# A minibinder at the surface of a DUF4886 domain

The surface covered by this binder belongs to a DUF4886 domain-containing protein from Lentisphaerota. It is made mostly of loops, with some stretches of helix, and it mixes aromatic and charged side chains with glycines that leave the backbone accessible. The binder is a helical minibinder of 80 residues.

Target sequence: MKVLSIGNSFSNSVQRYLPQIAACLGKSLSLQMASFGGCELRRHWSYITAEENDVDCRIYAGGASKLRDILANEAWDLVTIQQASHESWRPETYEPYAGKIIAYVKQHAPQAEILIQQTWAYRADAVQLQADSEWQINQQQMYEKLTAAYKKIAQKYGLRIIPSGYAVQLARKNEEKPFCNYDVELLQYLRWPDLPPQSGDVVGACAWRKDPVSAELYLSRDLTHLNCRGEYLQAALWAACIYGVNAETISFVPEEISNNDAVFLRSMAQRAAKKAKKEDNRKGRKEGKERG

Starting binder sequence: SEIDKKFKAIFEKLMEQYIDLFIQLNAGKGKDEDLKDVLKEAKETLQSAKDNGASDFMQYKYEQAVEYLEEMVEQIEKNQ

Co-folded model of the target and the binder:
């Protein structure tokens, strides 16, 4: 299976465990990332445009290749696309760039299936989800808005979805001890080594870190990216979607994750994959009925 | 706030300059020093935003932006 992912850190996270999952399933994997930090669909399209307008411009593969050449020089089975998470909940940010990128992939890798990775909503304590942020949405609203936006693009272009965002939300809903949100104003009273709540989500991690210049301790909060649990959930889900396997048959368990938690995460991945497959079948049945 | 609006405008300009310079450098044009100057200005602007009481949302957003700039400067330096 040759997979090219056009995205950012939210697609990069699959690299941590997907190779080991593929190996334990006896599946081949060649996975390449066409990604930049925080990169939106519009910024990917600006890079593609710059490369097309200048023979010497090579932005991808660390400045070594044009995306056109990456697409054309391998027999890609799958190409994934996504929106940047900070724009994902705003449907107006997808077009015209989603359509342009899809057409570009079809032109240069016509044999590849294009899939959408649905990204996820941030952890409840994310600064973007607080009342004083310009976003003015909570976690559930972020999830609902991004879900509607991704489904609209998938329907318009006839693409299936890897439902990473749904898998994350499903795990949150089914956690035995769910993440307990807290009043962020209490952070000003925390002192090393105390941490705000850390368990009960597949997104986020907080840690005390030492400033390399001042030597003072500060609380580092990553509230948007997958932690190890989320990376395993995402990788199990991708394996179910791209190989058509039952995620619960995956025997690999990372050292960072308990056996019981791995069972839970694989179950969430399988339920998400099954729901996505069921939705794809309904689309095909709906189109057949409308023609008949 | 007015403080958030001021720093938002400054950072948006810096990000536009950064993207243009990054594209030019990957086309064999321009100078690495100009991208490093944008990174330096972004770090100074972030510190100014903190000193002037910009909201936690704005500080977090621009800390993320500075991290992206640092990654890209590192990439350009490795391509030397």
């Amino acid at each position: 299976m040759k997979v090219l992912s056009i995205g950012n850190s939210f697609s990069n996270s699959v690299q941590r465990y997907l190779p080991q999952i593929a190996a334990c399933l006896g599946k081949s994997l060649s996975l390449q990332m066409a990604s930049f930090g925080g990169c939106e669909l519009r910024r990917h399209w600006s890079y593609i445009t710059a490369e097309e307008n200048d023979v010497d411009c090579r932005i991808y593969a660390g400045g070594a290749s044009k995306l056109r050449d990456i697409l054309a020089n391998e027999a890609w089975d799958l190409v994934t696309i996504q929106q940047a998470s900070h724009e994902s909940w705003r449907p107006e940010t997808y077009e015209p760039y989603a359509g342009k990128i899809i057409a570009y992939v079809k032109q240069h890798a016509p044999q590849a299936e294009i899939l959408i990775q649905q990204t996820w909503a941030y952890r409840a304590d994310a600064v973007q989800l607080q009342a004083d942020s310009e976003w003015q949405i909570n976690q559930q609203q972020m999830y609902e808005k991004l879900t509607a936006a991704y489904k609209k693009i998938a329907q318009k272009y006839g693409l299936r979805i890897i439902p990473s965002g749904y898998a994350v939300q499903l795990a949150r809903k089914n956690e035995e001890k769910p993440f307990c949100n807290y009043d962020v104003e209490l952070l000003q009273y925390l002192r090393w080594p105390d941490l705000p709540p850390q368990s009960g989500d597949v997104v986020g991690a907080c840690a005390w870190r030492k400033d390399p210049v001042s030597a003072e301790l500060y609380l580092s909060r990553d509230l948007t990216h997958l932690n190890c649990r989320g990376e395993y959930l995402q990788a199990a889900l991708w394996a179910a979607c791209i190989y058509g396997v039952n995620a619960e048959t995956i025997s690999f368990v990372p050292e960072e994750i308990s056996n019981n938690d791995a069972v839970f995460l694989r179950s969430m991945a399988q339920r998400a994959a099954k729901k996505a497959k069921k939705e794809d079948n309904r689309k095909g049945r709906k189109e057949g009925k409308e023609r008949g | 706030s007015e403080i958030d609006k001021k720093f938002k405008a400054i950072f948006e300009k810096l990000m536009e300059q950064y993207i243009d310079l990054f594209i030019q450098l990957n086309a064999g044009k321009g100078k690495d020093e100009d991208l490093k100057d944008v990174l330096k200005e972004a770090k100074e602007t972030l510190q100014s935003a903190k000193d002037n009481g910009a909201s936690d949302f704005m500080q977090y957003k621009y800390e993320q932006a500075v991290e992206y700039l640092e990654e890209m400067v590192e990439q350009i330096e490795k391509n030397q």

Every structure described here, and every gain or loss in binding, is a computational estimate rather than a measurement. Each trial makes several replacements in the working design, the best binder up to that point, which at first is the starting sequence.

## The aromatic patch and its flanks

Is this binder improved by F22L/N26I/Q75L?

Prediction: It appears not; binding worsens sharply, and the variant cannot be placed reliably on the target. In binder helix 1, F22 rests on a largely aromatic patch of target F36, Y47 and I59, while N26 touches target R58 and I59 and forms a backbone hydrogen bond with R58. In helix 3, Q75 lies against target G62. Leucine may cover the patch less well than a ring, though any of the three replacements could contribute.

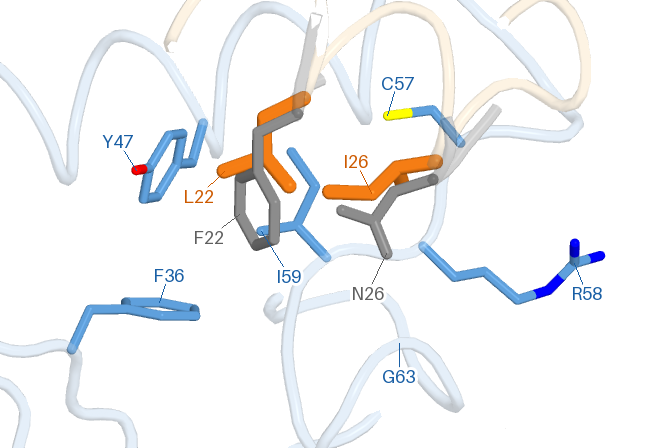
N26I and F22L on the earlier pose near target F36, Y47, R58 and I59, with old side chains gray, new ones orange and target residues blue. Only one of the repeated predictions is pictured each time, with dashes for its possible hydrogen bonds; the discussion ignores those that don't recur across predictions.

Is the K8R/F57M variant a gain or a loss for binding?

Prediction: Seemingly a large loss, with no dependable bound structure. Binder K8, in helix 1, forms a salt bridge with target E134, and F57, in helix 3, nestles against target Q128, S133, E134 and W135. Arginine keeps the charge and methionine stays hydrophobic, which suggests that shape matters at one or both positions.

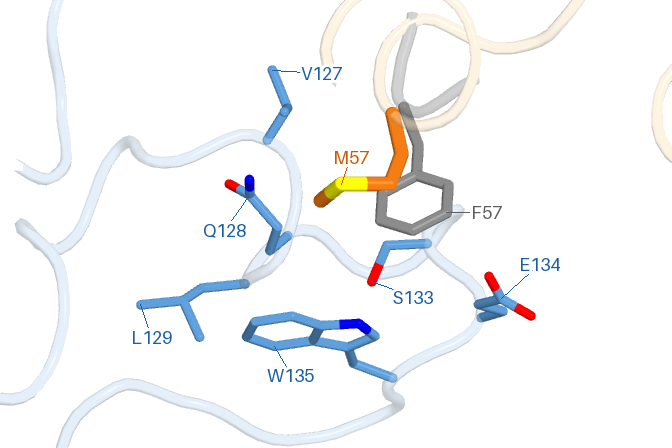
F57M on the earlier pose, beside target Q128, S133, E134 and W135.

Does F22Y/Y68N weaken or strengthen binding to the target?

Prediction: It weakens binding greatly, leaving the binder's position uncertain. Tyrosine adds a hydroxyl to the ring that meets target F36, Y47 and I59. Asparagine removes the helix 3 ring that lies over target G37 and G38. Burying an unpaired hydroxyl could be costly, as could uncovering the flat glycine backbone.

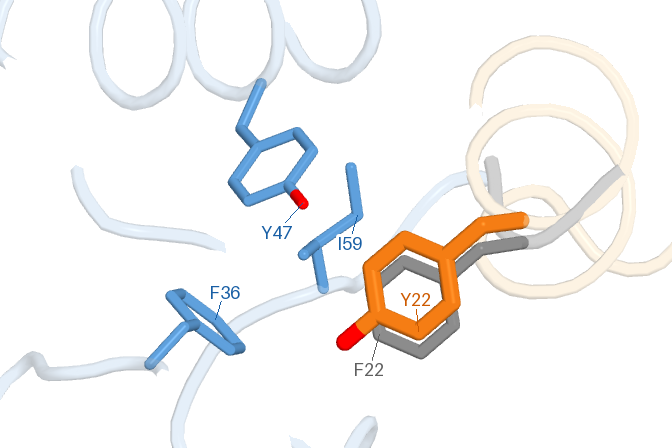
F22Y on the earlier pose, beside target F36, Y47 and I59.

Does the A27S/Y60D variant represent an improvement in binding?

Prediction: No, a severe regression, and no convincing complex emerges. Binder A27, in helix 1, touches target C57, and Y60, in helix 3, leans on target V127 and Q128. Both replacements bring more polar groups to packing contacts, where shedding water may cost more than it repays.

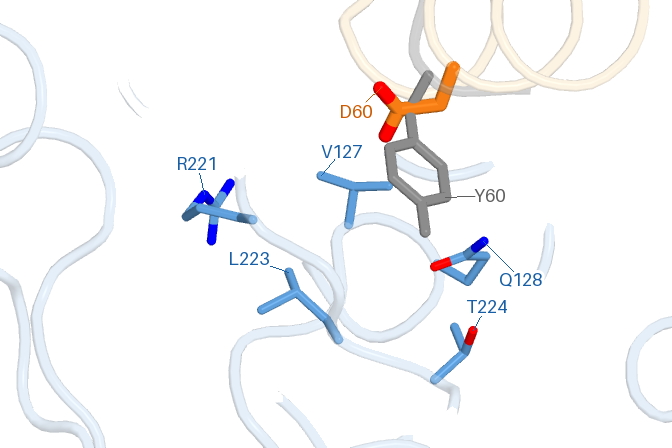
Y60D on the earlier pose, near target V127, Q128 and T224.

Is this binder improved by N26M/F57V?

Prediction: It appears not; binding worsens. Binder M26 keeps the backbone hydrogen bond to target R58, which needs no side-chain atoms, and still touches I59, but it stops packing against R58. Binder V57 meets target V127 and S133, giving up the ring's contacts with Q128, E134 and W135. Valine is probably too small to span that surface, although its effect cannot be separated from methionine's.

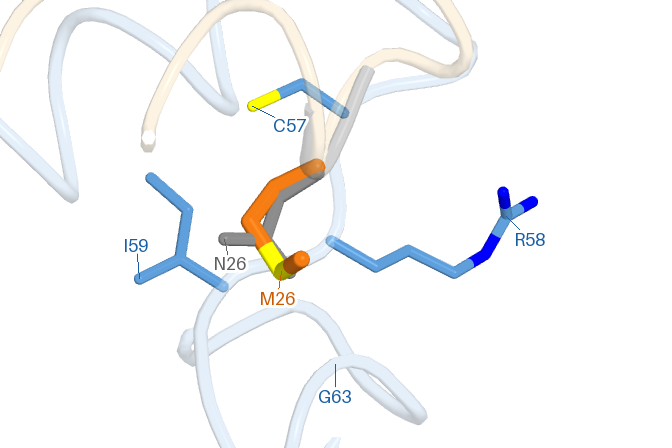
N26M beside target C57, R58, I59 and G63.

Would K8R/N26L/Y60E be a gain or a loss for binding?

Prediction: Seemingly a heavy loss, without a trustworthy bound arrangement. The replacements alter the binder's partner for target E134, make the side chain beside target R58 and I59 nonpolar, and put an acid where a ring covers target V127 and Q128. Each position has already changed in a losing variant, so the cause remains open.

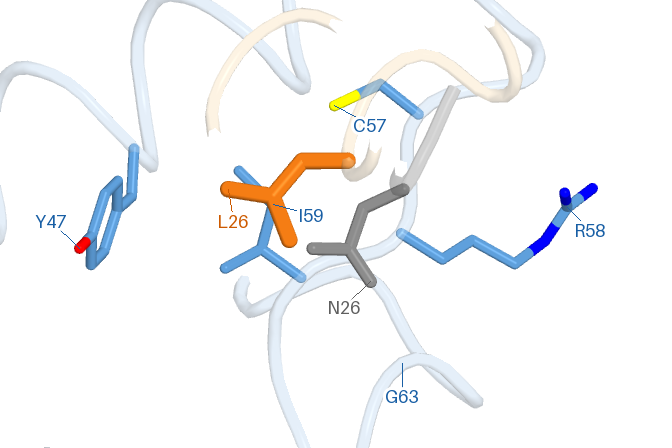
N26L on the earlier pose, near target C57, R58 and I59.

## Along the binder's third helix

Does Y60D/L69I weaken or strengthen binding?

Prediction: It weakens binding markedly, and the variant finds no clear seat. Binder L69 has no lasting contact with the target, so suspicion falls on losing the Y60 ring from target V127 and Q128. Isoleucine branches close to the backbone, however, and could also disturb the helix.

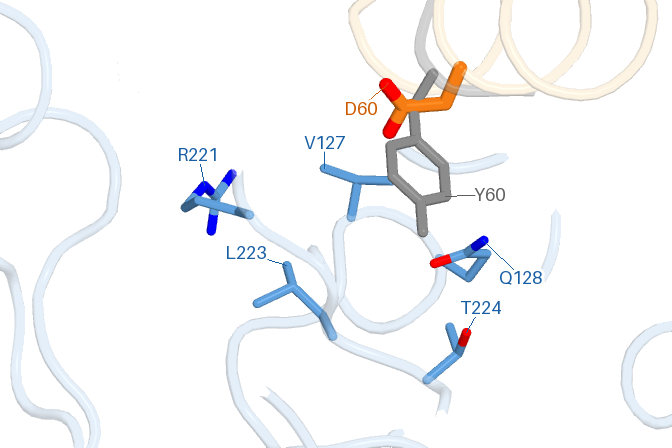
Y60D on the earlier pose, with target V127, Q128, R221 and L223.

Does E71P/M72L represent an improvement in binding?

Prediction: No, a major regression, with the complex left unresolved. Binder E71 only grazes target G37, while M72 presses against target F36. Proline lacks the amide hydrogen that a helix's interior needs, so it may distort helix 3. The shorter leucine may also fail to reach F36.

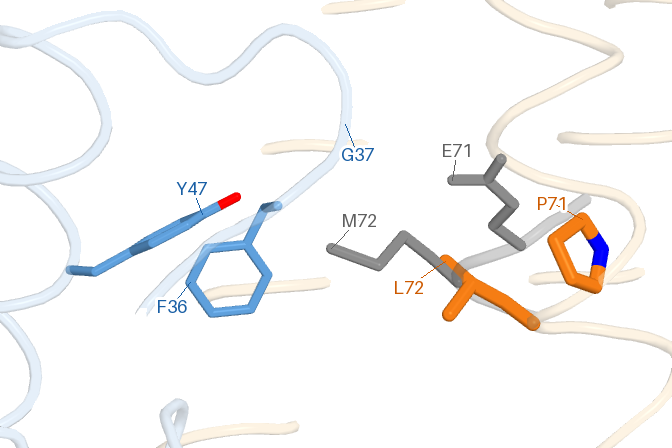
M72L and E71P on the earlier pose, near target F36, G37 and Y47.

Is this binder improved by M58I/Y60D?

Prediction: It appears not; binding is far worse, and no placement is reliable. Binder M58 makes no persistent target contact. Y60D has now fared badly with different companions, which strengthens the inference that a short acid suits target V127 and Q128 poorly, though it is never tested alone. The starting sequence is still the working design.

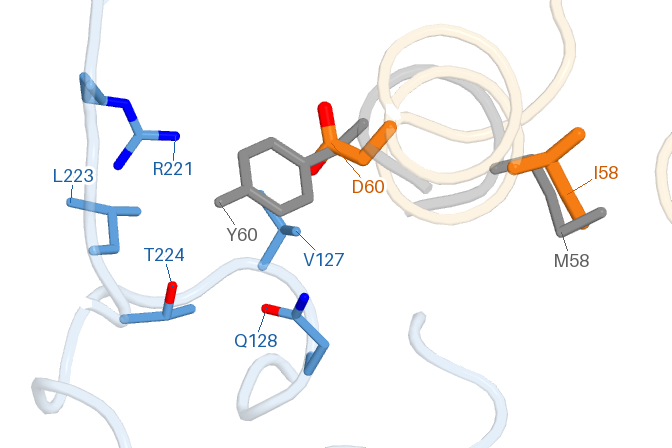
Y60D and M58I on the earlier pose, near target V127, Q128 and T224.

## Where the first and third helices meet the target

Is M15E/F22W/D56P a gain or a loss for binding?

Prediction: Seemingly a large gain. Binder M15 and D56 have no steady target contacts, but both successors do. In helix 1, E15 forms a salt bridge with target R43, despite lying near the like charge of target E40. P56 packs against target V127, and it sits at the start of helix 3, where proline is generally well tolerated.

Binder W22 keeps target Y47 but loses F36 and I59, and binder I23 loses its contact with target A50. The new salt bridge and nonpolar contact plausibly outweigh these losses, but no replacement can take the credit alone. All three enter the working design.

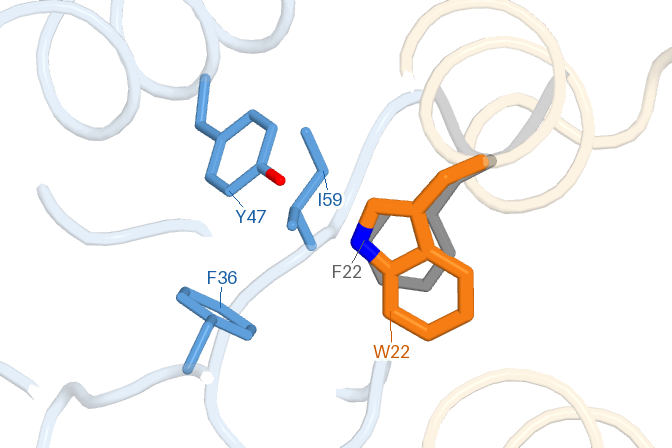
F22W beside target F36, Y47 and I59.

Does F57N/Y68K weaken or strengthen binding?

Prediction: It weakens binding severely, and the bound structure becomes uncertain. Helix 3 loses both the ring against target Q128 and S133 to W135 and the ring over target G37 and G38. A small amide and a flexible, charged chain are unlikely to reproduce those broad contacts.

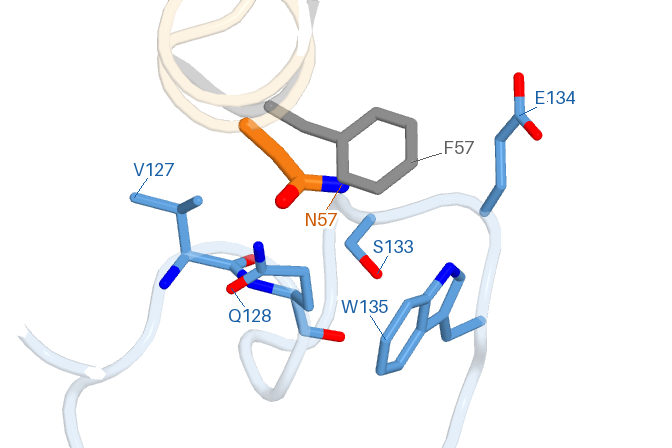
F57N on the earlier pose, beside target Q128, S133, E134 and W135.

Does I19V/A27L/Q75F represent an improvement in binding?

Prediction: No, a steep regression, with no well-defined complex. Valine shortens the helix 1 side chain resting on target R43, and leucine may crowd target C57 where alanine fits. In the working design, Q75 touches target G62 and hydrogen-bonds to its backbone, a bond that phenylalanine's side chain cannot make. Any of these could be responsible.

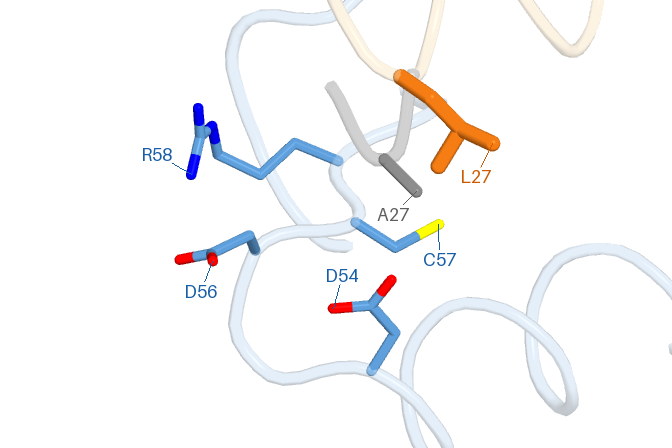
A27L near target D54, D56, C57 and R58.

Is this binder improved by I19Y/W22F?

Prediction: It appears so. Back at binder position 22, phenylalanine touches target F36 and I59 as well as Y47. Binder Y19 lies against target R43, as isoleucine does, but a ring may suit arginine's flat, charged end better.

Elsewhere, binder E71 and Q75 gain hydrogen bonds to the backbones of target G37 and I59, respectively. Binder E15 is no longer close to target E40 and now only brushes R43. These shifts suggest a better overall fit, which either replacement could produce. Both are carried into the working design.

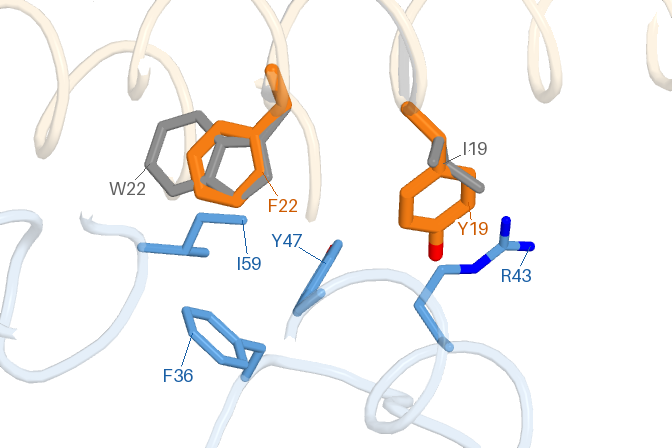
W22F and I19Y beside target F36, R43, Y47 and I59.

## The target's loops and their binder partners

Would F57K/Y68N/N79L be a gain or a loss for binding?

Prediction: Seemingly a large loss. Binder K57 hydrogen-bonds to the backbone of target D132 but gives up the phenylalanine's packing, and N68 scarcely reaches target G37 and G38. At the end of helix 3, L79 touches target G63 in place of asparagine's hydrogen bond to the G62 backbone. The new contacts apparently cannot make up for the old.

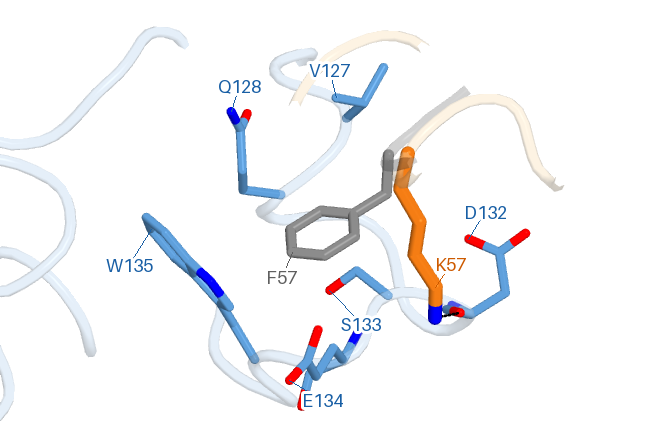
F57K near target D132, S133, E134 and W135.

Does K8I/F22L weaken or strengthen binding?

Prediction: It weakens binding greatly, and the binder cannot be positioned with confidence. Isoleucine cannot keep the salt bridge to target E134, and leucine again takes the ring away from target F36, Y47 and I59. Both variants containing F22L fare badly, consistent with a preference for an aromatic side chain, though both carry other replacements.

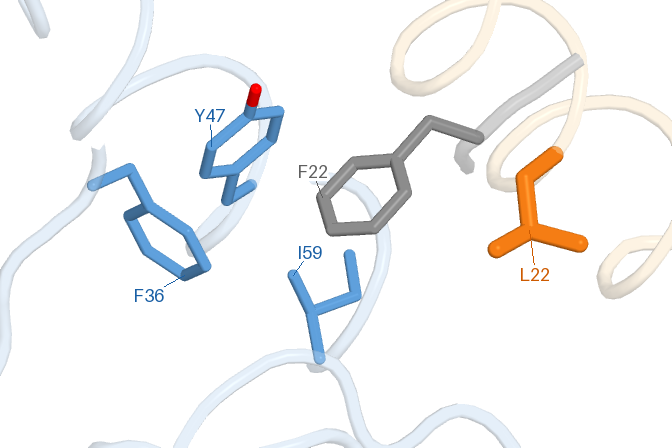
F22L beside target F36, Y47 and I59.

Does K8F/E15D/F57W represent an improvement in binding?

Prediction: No, a regression. Binder D15 forms a salt bridge with target R43, and W57 hydrogen-bonds to target E134 while resting on Q128, E134 and W135. However, F8 loses the salt bridge to E134 and finds no steady partner, position 57 loses target S133, and P56 loses target V127. The lost charge pair, the bulkier ring or both may outweigh the added bonds.

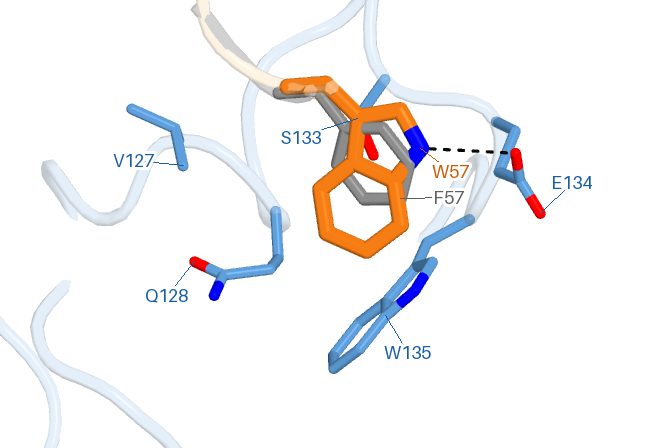
F57W beside target V127, Q128, S133, E134 and W135.

Is this binder improved by N26E/A27L/P56R?

Prediction: It appears not; binding falls sharply, with no credible bound arrangement. The replacements put a charge beside target I59, add bulk against target C57 and exchange the compact proline on target V127 for a long, charged chain. Crowding or poorly accommodated charges are plausible causes, but there are no reliable new contacts to confirm either.

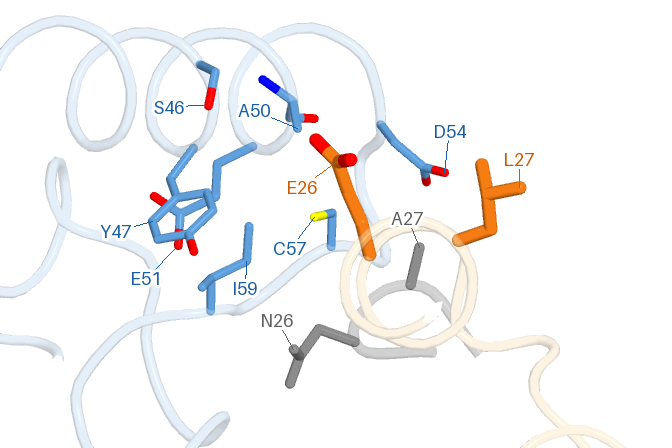
N26E and A27L on the earlier pose, near target Y47, D54, C57 and I59.

## The interface as a whole

The best design of the series is the one produced by I19Y/W22F. It differs from the start by M15E/I19Y/D56P, has a confidently modelled interface and is predicted to bind far better.

Final binder sequence: SEIDKKFKAIFEKLEEQYYDLFIQLNAGKGKDEDLKDVLKEAKETLQSAKDNGASPFMQYKYEQAVEYLEEMVEQIEKNQ

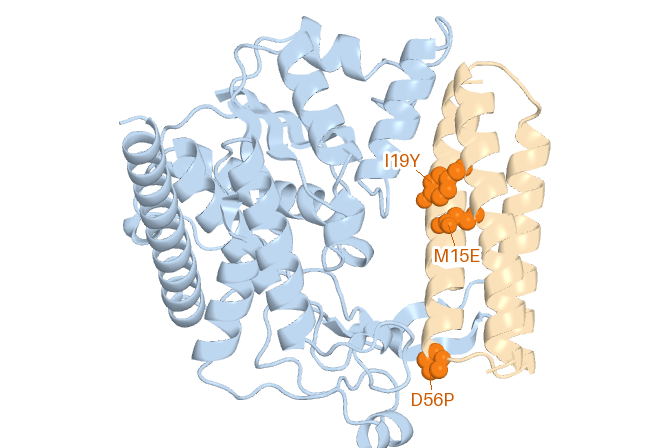
The final complex, with the target pale blue, the binder pale orange and side chains that differ from the start as orange spheres.

The predictions favor a binder that spreads aromatic rings across this surface: F22 on target F36, Y47 and I59; F57 on target Q128 and S133 to W135; Y60 on target V127 and Q128; and Y68 over target G37 and G38. They also favor Y19 against target R43, P56 against target V127 and glutamate at position 15, although each arrives with other replacements and E15 ends with little target contact. Tryptophan is tolerated at position 22 but reaches less of the patch.

Around these, the favored design keeps a nonpolar I23 on target Y47 and a small A27 on target C57. Its lysines K8 and K29 pair with target E134 and D54. Its polar E71, Q75 and N79 hydrogen-bond to the target backbone at G37, I59 and G62, while N26 bonds backbone to backbone with target R58.

With the caution that no replacement is tested alone, the predictions argue against removing the rings at binder positions 22, 57, 60 and 68, and particularly against an acid at 60. They also disfavor replacing K8 or N26, adding bulk at 27, making 75 or 79 nonpolar, and placing proline in the interior of helix 3.